# A nanobody against a RelE/ParE family toxin

An arginine marked this site, on a target loop that ran on through a histidine and a glycine to a proline, offering charge, backbone groups and nonpolar surface close together. The target was a type II toxin-antitoxin system RelE/ParE family toxin from the DPANN group. All structures and binding outcomes here were predicted by computation, and none came from an experiment.

Target sequence: MKIIYTEQSLETLQKMDNSARKIFIKRIEKLATIPQGRHLKFGLPFNVEEVTKQGRIVYLTKEETLYIIRCFATHKEYEKWYKSYK

Starting nanobody: QVQLQESGGGLVQAGGSLRLSCAASGSTSGIVYYGWYRQAPGKEREQVAGINDDGQIYYADSVKGRFTISRDNDTVYLQMNSLKPEDTAVYYCAALYLRTEGSVSLDFYWGQGTQVTVSS

Predicted structure:
Amino acid sequence: MKIIYTEQSLETLQKMDNSARKIFIKRIEKLATIPQGRHLKFGLPFNVEEVTKQGRIVYLTKEETLYIIRCFATHKEYEKWYKSYK
Amino acid sequence: QVQLQESGGGLVQAGGSLRLSCAASGSTSGIVYYGWYRQAPGKEREQVAGINDDGQIYYADSVKGRFTISRDNDTVYLQMNSLKPEDTAVYYCAALYLRTEGSVSLDFYWGQGTQVTVSS
């Protein structure tokens, strides 16, 4: 699949240290190789990939394109964003 | 730009039914999700139901089996049956829009809300 990053996802990746950023990018590339269905898990209109125990990638797939919406190094940052989204 | 307009609210007795409608207008092809949310006085807004562009559906436990979300093109419905006084709230339609032209972004749009009042 083609990968497209939002400006916000690039900002969050740029703020990570190099080792964390490499882990996230590798997982994103893996996501692009695997067909993903969309599901309303817990009412969420987007997909969430766990990276390590704490990290999260928020994404959507549409028309054979993987859209990377946000990358969070910590679960706390993800929950703060997620709660503001509701 | 997306605009959402709710309709169908009103006053109804407990056990009754109402059907809410949400008409979306503007650039609607980027909408990936519609949701119904409600907010009662003194309470936080809560998700009631949601439907994505693949037709997958979510219901809150408090309304499961009583409410039905459906979509017909750019109109989304919430059929509310077996209404209880606890369902009294302002009901909001929301849409999640994925912009893919120019700067890519994900944006949430809200309607103005429609009052539902369930008397005992």

Residues were numbered sequentially along each chain, not by an antibody scheme. In the starting model, that arginine, the target's Arg38, formed a salt bridge with the binder's Asp53, and CDR1 and CDR2 lay along its loop. CDR3 covered a nonpolar patch formed by the target's Ile4, Leu60, Tyr67 and Ile69, and also reached its Glu7 and Tyr85. Each variant was built on the best design so far and compared with it.

## The nonpolar patch and the Arg38 loop

With Leu96Gly/Leu98Ile in CDR3, computed binding went down. The binder's Leu96 had rested on the target's Pro45 and Tyr85, where glycine made no lasting contact, while Ile98 still met the target's Tyr67 as leucine had. The pose shifted, with CDR1 and CDR2 gaining contacts to the target's Lys62 and the binder's Asp53 losing its salt bridge to Arg38. Removing the side chain at 96 was a plausible cause, but the mutations were not tested separately.

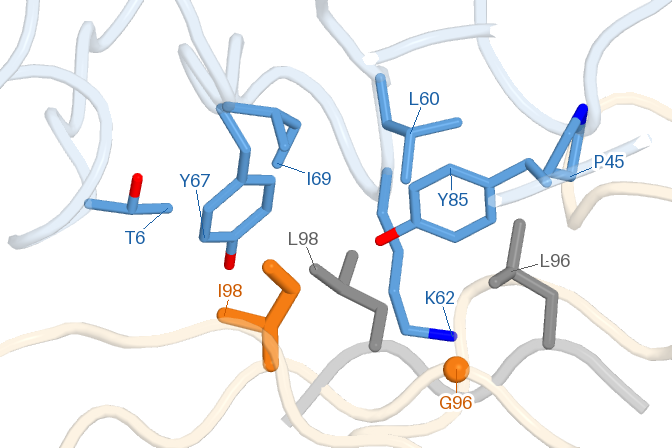
Leu96Gly/Leu98Ile near the target's Pro45, Tyr67 and Tyr85, with old side chains in gray, new ones in orange and target residues in blue. Dashes in these pictures mark polar contacts in a single prediction; the text follows the consensus of the predictions, so the two can differ.

Ile31Arg/Val32Pro in CDR1 lowered computed binding. The binder's Ile31 had only grazed the target's Lys62, and Val32 had made a backbone hydrogen bond to the target's Arg38. Neither replacement held a steady contact, and the binder's Ser29 lost its backbone bond to Lys62. Proline may have constrained the loop, or arginine may have suited these positively charged surroundings poorly.

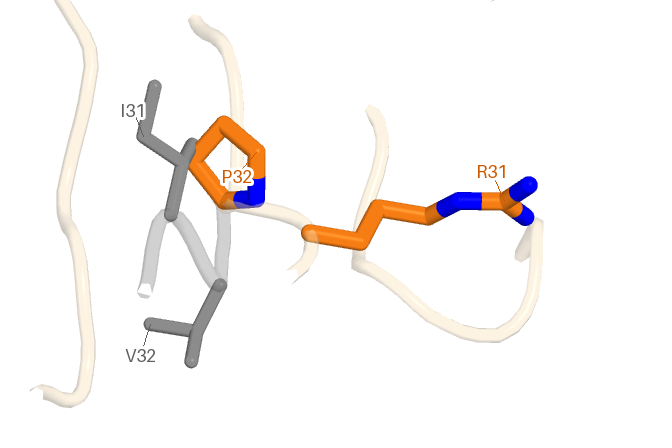
Ile31Arg/Val32Pro, with the old binder laid onto the new pose and no target residue near enough to draw.

Tyr58Leu/Leu98Phe, spanning CDR2 and CDR3, took computed binding down. Leu58 kept the tyrosine's contacts with the target's Phe42 and Gly43 but not with Leu40. Phe98 spread beyond the target's Tyr67 onto Leu60, Lys62 and Ile69, while the binder's Ser29 and Val32 lost their backbone hydrogen bonds. The wider coverage at 98 may have come at the expense of CDR1's fit, though either mutation could have contributed.

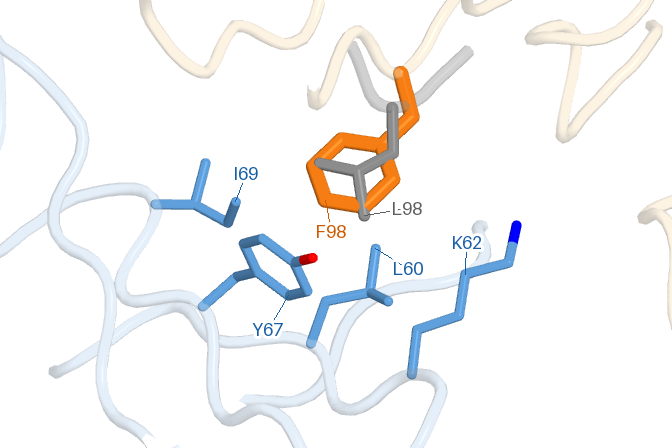
Leu98Phe beside the target's Leu60, Lys62, Tyr67 and Ile69.

Gln56Glu in CDR2 left computed binding about level. The glutamine had lain against the target's His39 and hydrogen-bonded to both it and the Arg38 backbone. Glutamate retained only the bond to His39. A negative charge near the target's arginine may have made up for the lost contacts, although no salt bridge appeared. Gln56 stayed.

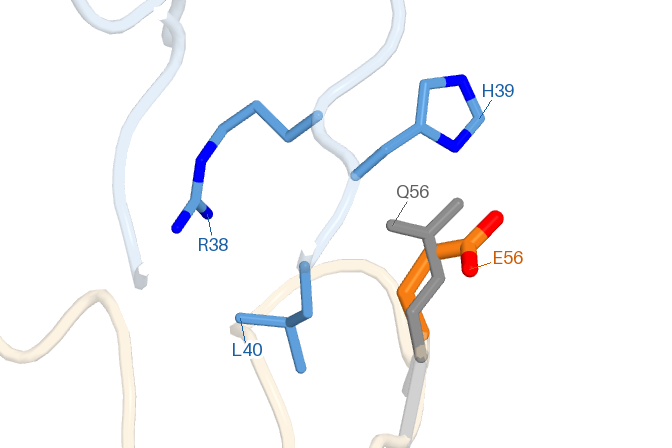
Gln56Glu next to the target's Arg38, His39 and Leu40.

## CDR3 around the target's Tyr67, Pro45 and Glu7

Computed binding hardly moved with Asp107Ile. Neither side chain at this CDR3 position engaged the target steadily, which probably explained why so different a chemistry mattered so little. The mutation was not kept.

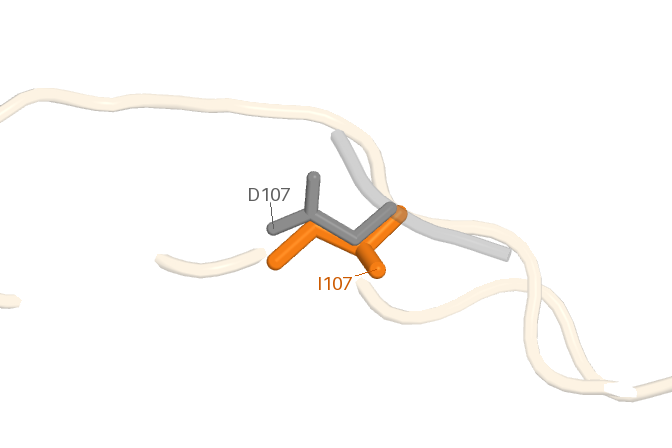
Asp107Ile, with no target residue close enough to be drawn.

Leu98His/Asp107Ser sent computed binding sharply down. The binder's Leu98 had sat against the target's Tyr67, but the variant could not be placed on the target with confidence, so its contacts were unknown. Since position 107 had tolerated isoleucine, suspicion fell on the polar histidine ring facing a nonpolar patch, though this pair did not isolate it.

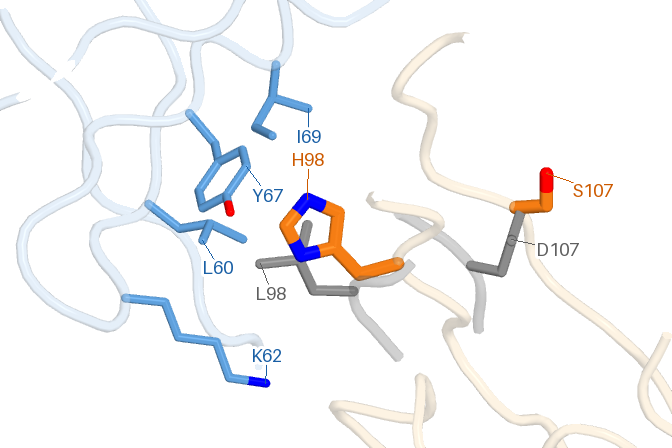
Leu98His/Asp107Ser, shown with the target's Leu60, Lys62, Tyr67 and Ile69.

For Leu98Trp, computed binding fell steeply. Tryptophan kept the leucine's contact with the target's Tyr67 and added Leu60. As in the variant containing Phe98, however, the binder's Ser29 and Val32 lost their backbone hydrogen bonds, and its Tyr33 moved from the target's Leu40 toward Gly43 and Leu44. The repeated pattern suggested that a bulky ring here displaced the neighboring CDR1.

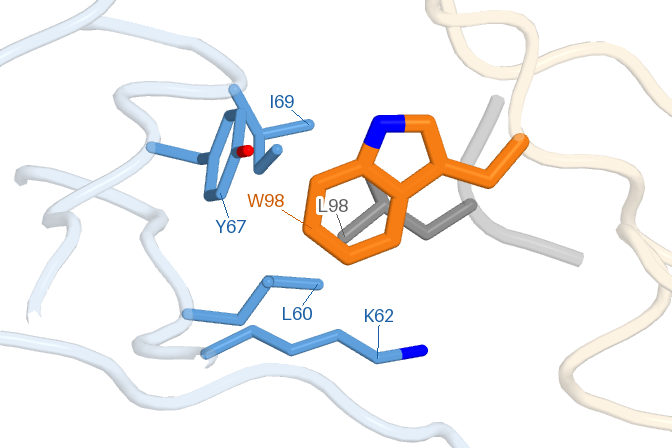
Leu98Trp among the target's Leu60, Lys62, Tyr67 and Ile69.

Leu96Pro brought computed binding down. Proline still touched the target's Pro45 but did not reach Tyr85 as leucine had. Farther along CDR3, Val104 gained a backbone hydrogen bond with the target's Glu7, and Leu106 came off the target's Leu60. Like glycine, proline has less nonpolar reach than leucine and different backbone preferences, and either could have altered how the loop sat.

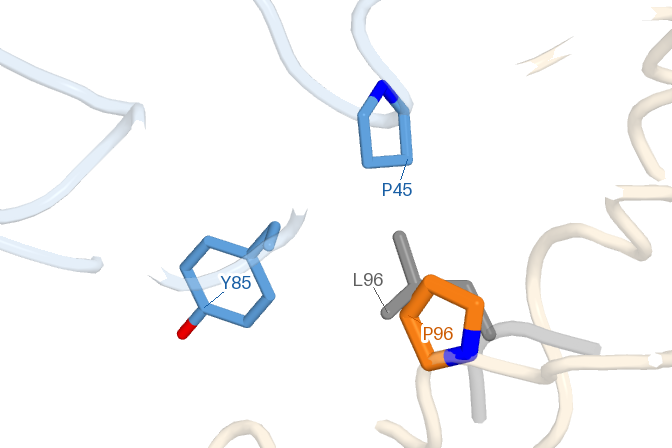
Leu96Pro with the target's Pro45 and Tyr85.

Computed binding dropped a long way with Leu98Asp. The leucine's fit against the target's Tyr67 gave way to a model too uncertain to read contacts from. A carboxylate is costly to remove from water, and the target's nearby Lys62 apparently did not compensate. Taken together, the variants at 98 suggested a need for a nonpolar side chain of moderate size.

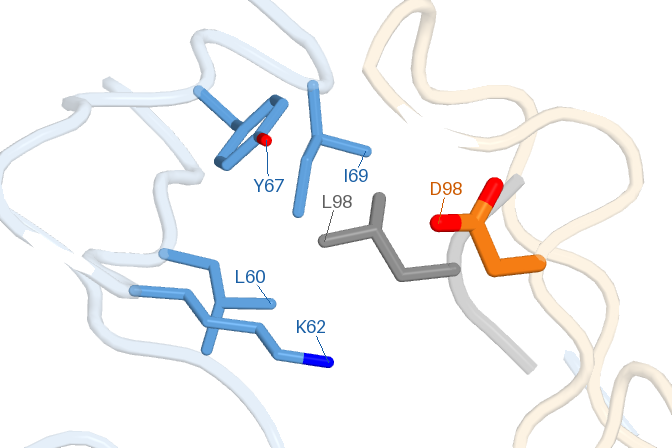
Leu98Asp near the target's Leu60, Lys62, Tyr67 and Ile69.

With Ser103Arg, computed binding went up. Serine had hydrogen-bonded to the target's Glu7, whereas arginine formed a salt bridge with that helix residue and lay against it. A long, positive side chain probably suited the glutamate better than a short hydroxyl. The binder's Ser29 lost its bond to the target's Lys62 here too, so that bond was evidently dispensable. This variant became the best design so far.

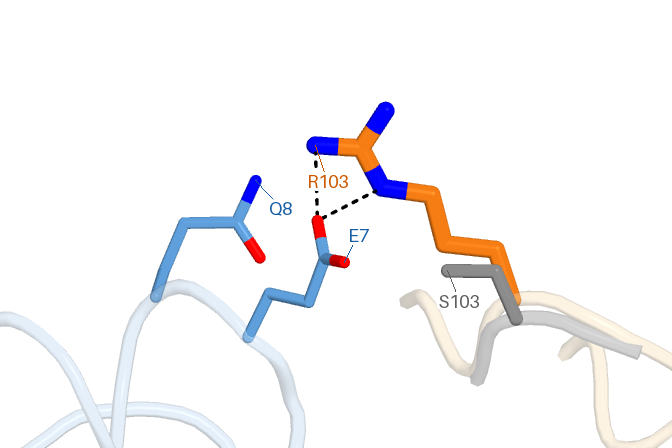
Ser103Arg beside the target's Glu7 and Gln8.

## CDR2 along the Arg38 loop

Ile51Tyr made no appreciable difference to computed binding. The binder's isoleucine had no regular partner on the target, and tyrosine only brushed the target's Gly43. The larger ring seemed too peripheral to add much, and Ile51 remained.

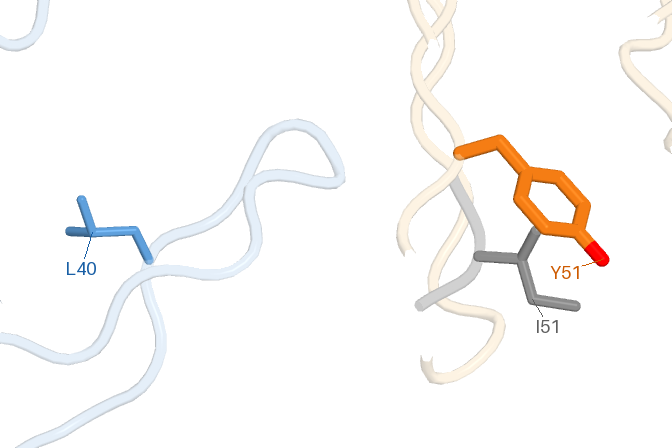
Ile51Tyr with the target's Leu40.

Asn52Tyr drove computed binding far down. In the best design so far, the asparagine made only glancing contact with the target's His39. Tyrosine pressed against the target's Arg38, Leu40 and Pro45 and hydrogen-bonded to the Pro45 backbone, while the binder's Leu96 left the target's Tyr85. These contacts did not explain so large a fall, though the ring may have crowded the loop.

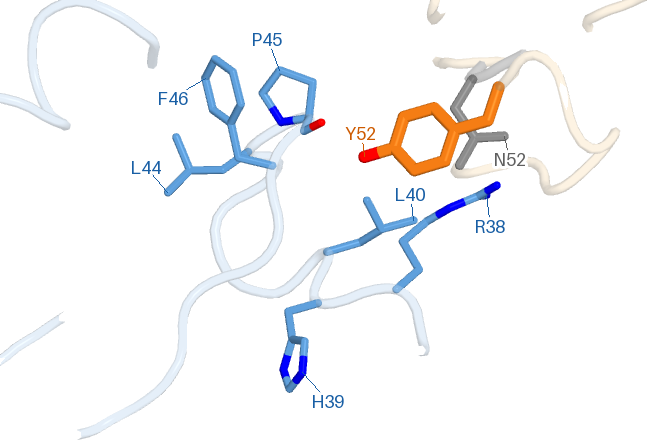
Asn52Tyr against the target's loop, including Arg38, Leu40 and Pro45.

Asn52Thr raised computed binding. Threonine traded the asparagine's faint contact with the target's His39 for packing on Pro45. Nearby, the binder's Asp54 gained a salt bridge with the target's Arg38, and Gln56 settled onto the target's Leu40. The binder's Tyr58 and Leu96 lost the target's Phe42 and Tyr85, respectively. A compact side chain may have let CDR2 seat itself in a way that tyrosine did not allow. Thr52 joined Arg103 in the best design so far.

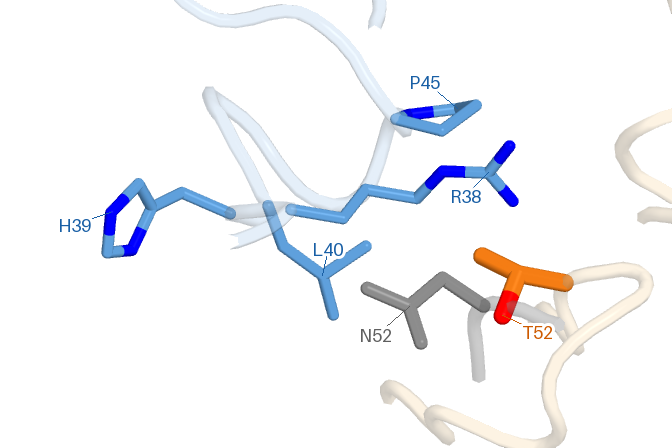
Asn52Thr near the target's Arg38, His39, Leu40 and Pro45.

## CDR1 and CDR3 by the target's Gly43 and Phe46

Computed binding rose with Val32Ile/Tyr33Trp in CDR1. Valine had skimmed the target's Arg38, Pro45, Leu60 and Lys62, whereas the longer isoleucine packed against Lys62. Tryptophan kept the tyrosine's contacts with the target's Leu44 and Pro45 and added a hydrogen bond to the Gly43 backbone, presumably through its ring NH.

In the binder's framework, Tyr37 gained a hydrogen bond to the backbone of the target's Tyr85, and Gln47 switched its backbone partner from the target's Gly43 to Phe42. The binder's Thr52 came away from Pro45. Both mutations were carried forward, their separate contributions unresolved.

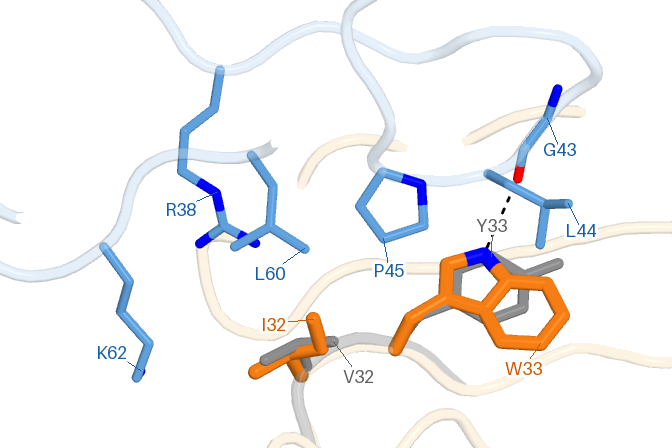
Val32Ile/Tyr33Trp with the target's Gly43, Leu44, Pro45 and Lys62.

After Trp33Phe, computed binding went down. Phenylalanine covered the target's Gly43, Leu44 and Pro45, but it had no donor to maintain the tryptophan's hydrogen bond. The binder's Gln47 returned to the Gly43 backbone, and its Tyr37 lost the bond to the target's Tyr85. With Ile32 unchanged, this showed that tryptophan mattered in the model, probably for both its size and its NH. Trp33 was retained.

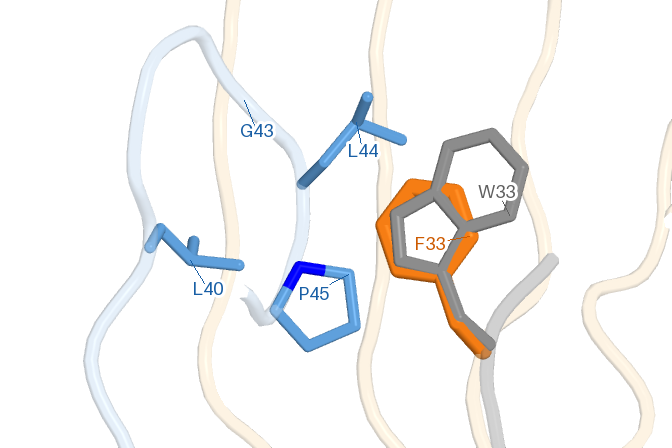
Trp33Phe beside the target's Leu40, Gly43, Leu44 and Pro45.

Tyr34Met left computed binding essentially where it had been. Neither residue at this CDR1 position held a contact with the target. The binder's Thr52 and Leu96 picked up packing on the target's Pro45 and Leu44, respectively, to no evident benefit, and Tyr34 stayed.

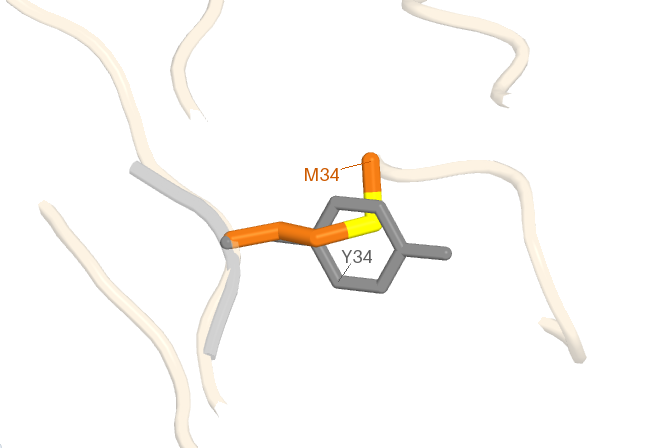
Tyr34Met, with no target residue within drawing distance.

Computed binding held roughly steady with Leu106Asn in CDR3. Asparagine preserved the leucine's backbone hydrogen bond to the target's Gln8 and its packing on Phe46 and Ile69, losing only Leu60. A polar residue was perhaps tolerated because it was similar in size and the hydrogen bond came from the main chain. The mutation was not adopted.

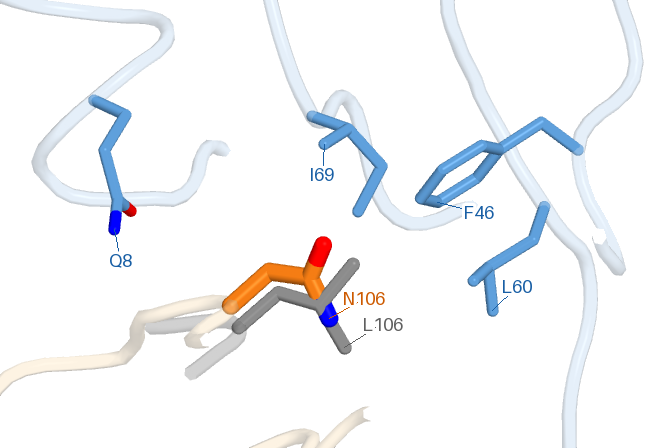
Leu106Asn among the target's Gln8, Phe46, Leu60 and Ile69.

## The assembled interface

The best design overall carried Val32Ile/Tyr33Trp/Asn52Thr/Ser103Arg. Its computed binding was far above that of the starting nanobody, and its interface was predicted with confidence.

Final nanobody: QVQLQESGGGLVQAGGSLRLSCAASGSTSGIIWYGWYRQAPGKEREQVAGITDDGQIYYADSVKGRFTISRDNDTVYLQMNSLKPEDTAVYYCAALYLRTEGRVSLDFYWGQGTQVTVSS

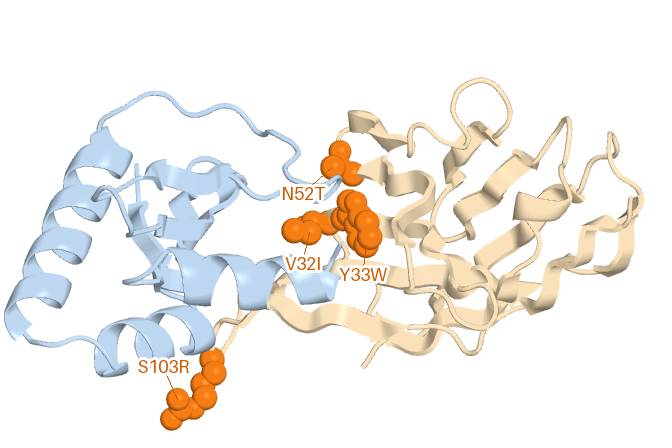
The final complex, with the target in pale blue, the binder in pale orange and side chains that differ from the start as orange spheres.

## What the predictions favored

The predictions favored complementary charges on both sides of the site. The binder's Arg103 paired with the target's Glu7, and its Asp53 and Asp54 paired with the target's Arg38, with Asp53 also reaching Lys62. Along the target's loop, they favored a compact threonine at binder position 52 and a tryptophan at 33, which could cover Leu44 and Pro45 while bonding to the Gly43 backbone. The binder's Ile32 accompanied the tryptophan, and framework residues Tyr37, Arg45 and Gln47 added hydrogen bonds to the target's backbone.

In CDR3, leucine was preferred at 96, against the target's Pro45 and Phe46, and at 98, against its Tyr67. The binder's Val104, Leu106 and Phe108 extended the nonpolar cover. Binder positions 34, 51, 56, 106 and 107 each tolerated the single substitution tried.

The predictions argued against aromatic or charged residues at binder position 98, a large ring at 52, phenylalanine at 33 and proline at 96. Glycine at 96, leucine at 58 and the Arg31/Pro32 pair were also disfavored, though only in combined changes. Touching more of the target did not reliably raise computed binding, and the gains came with side chains whose size, charge or hydrogen bonding suited the surface opposite.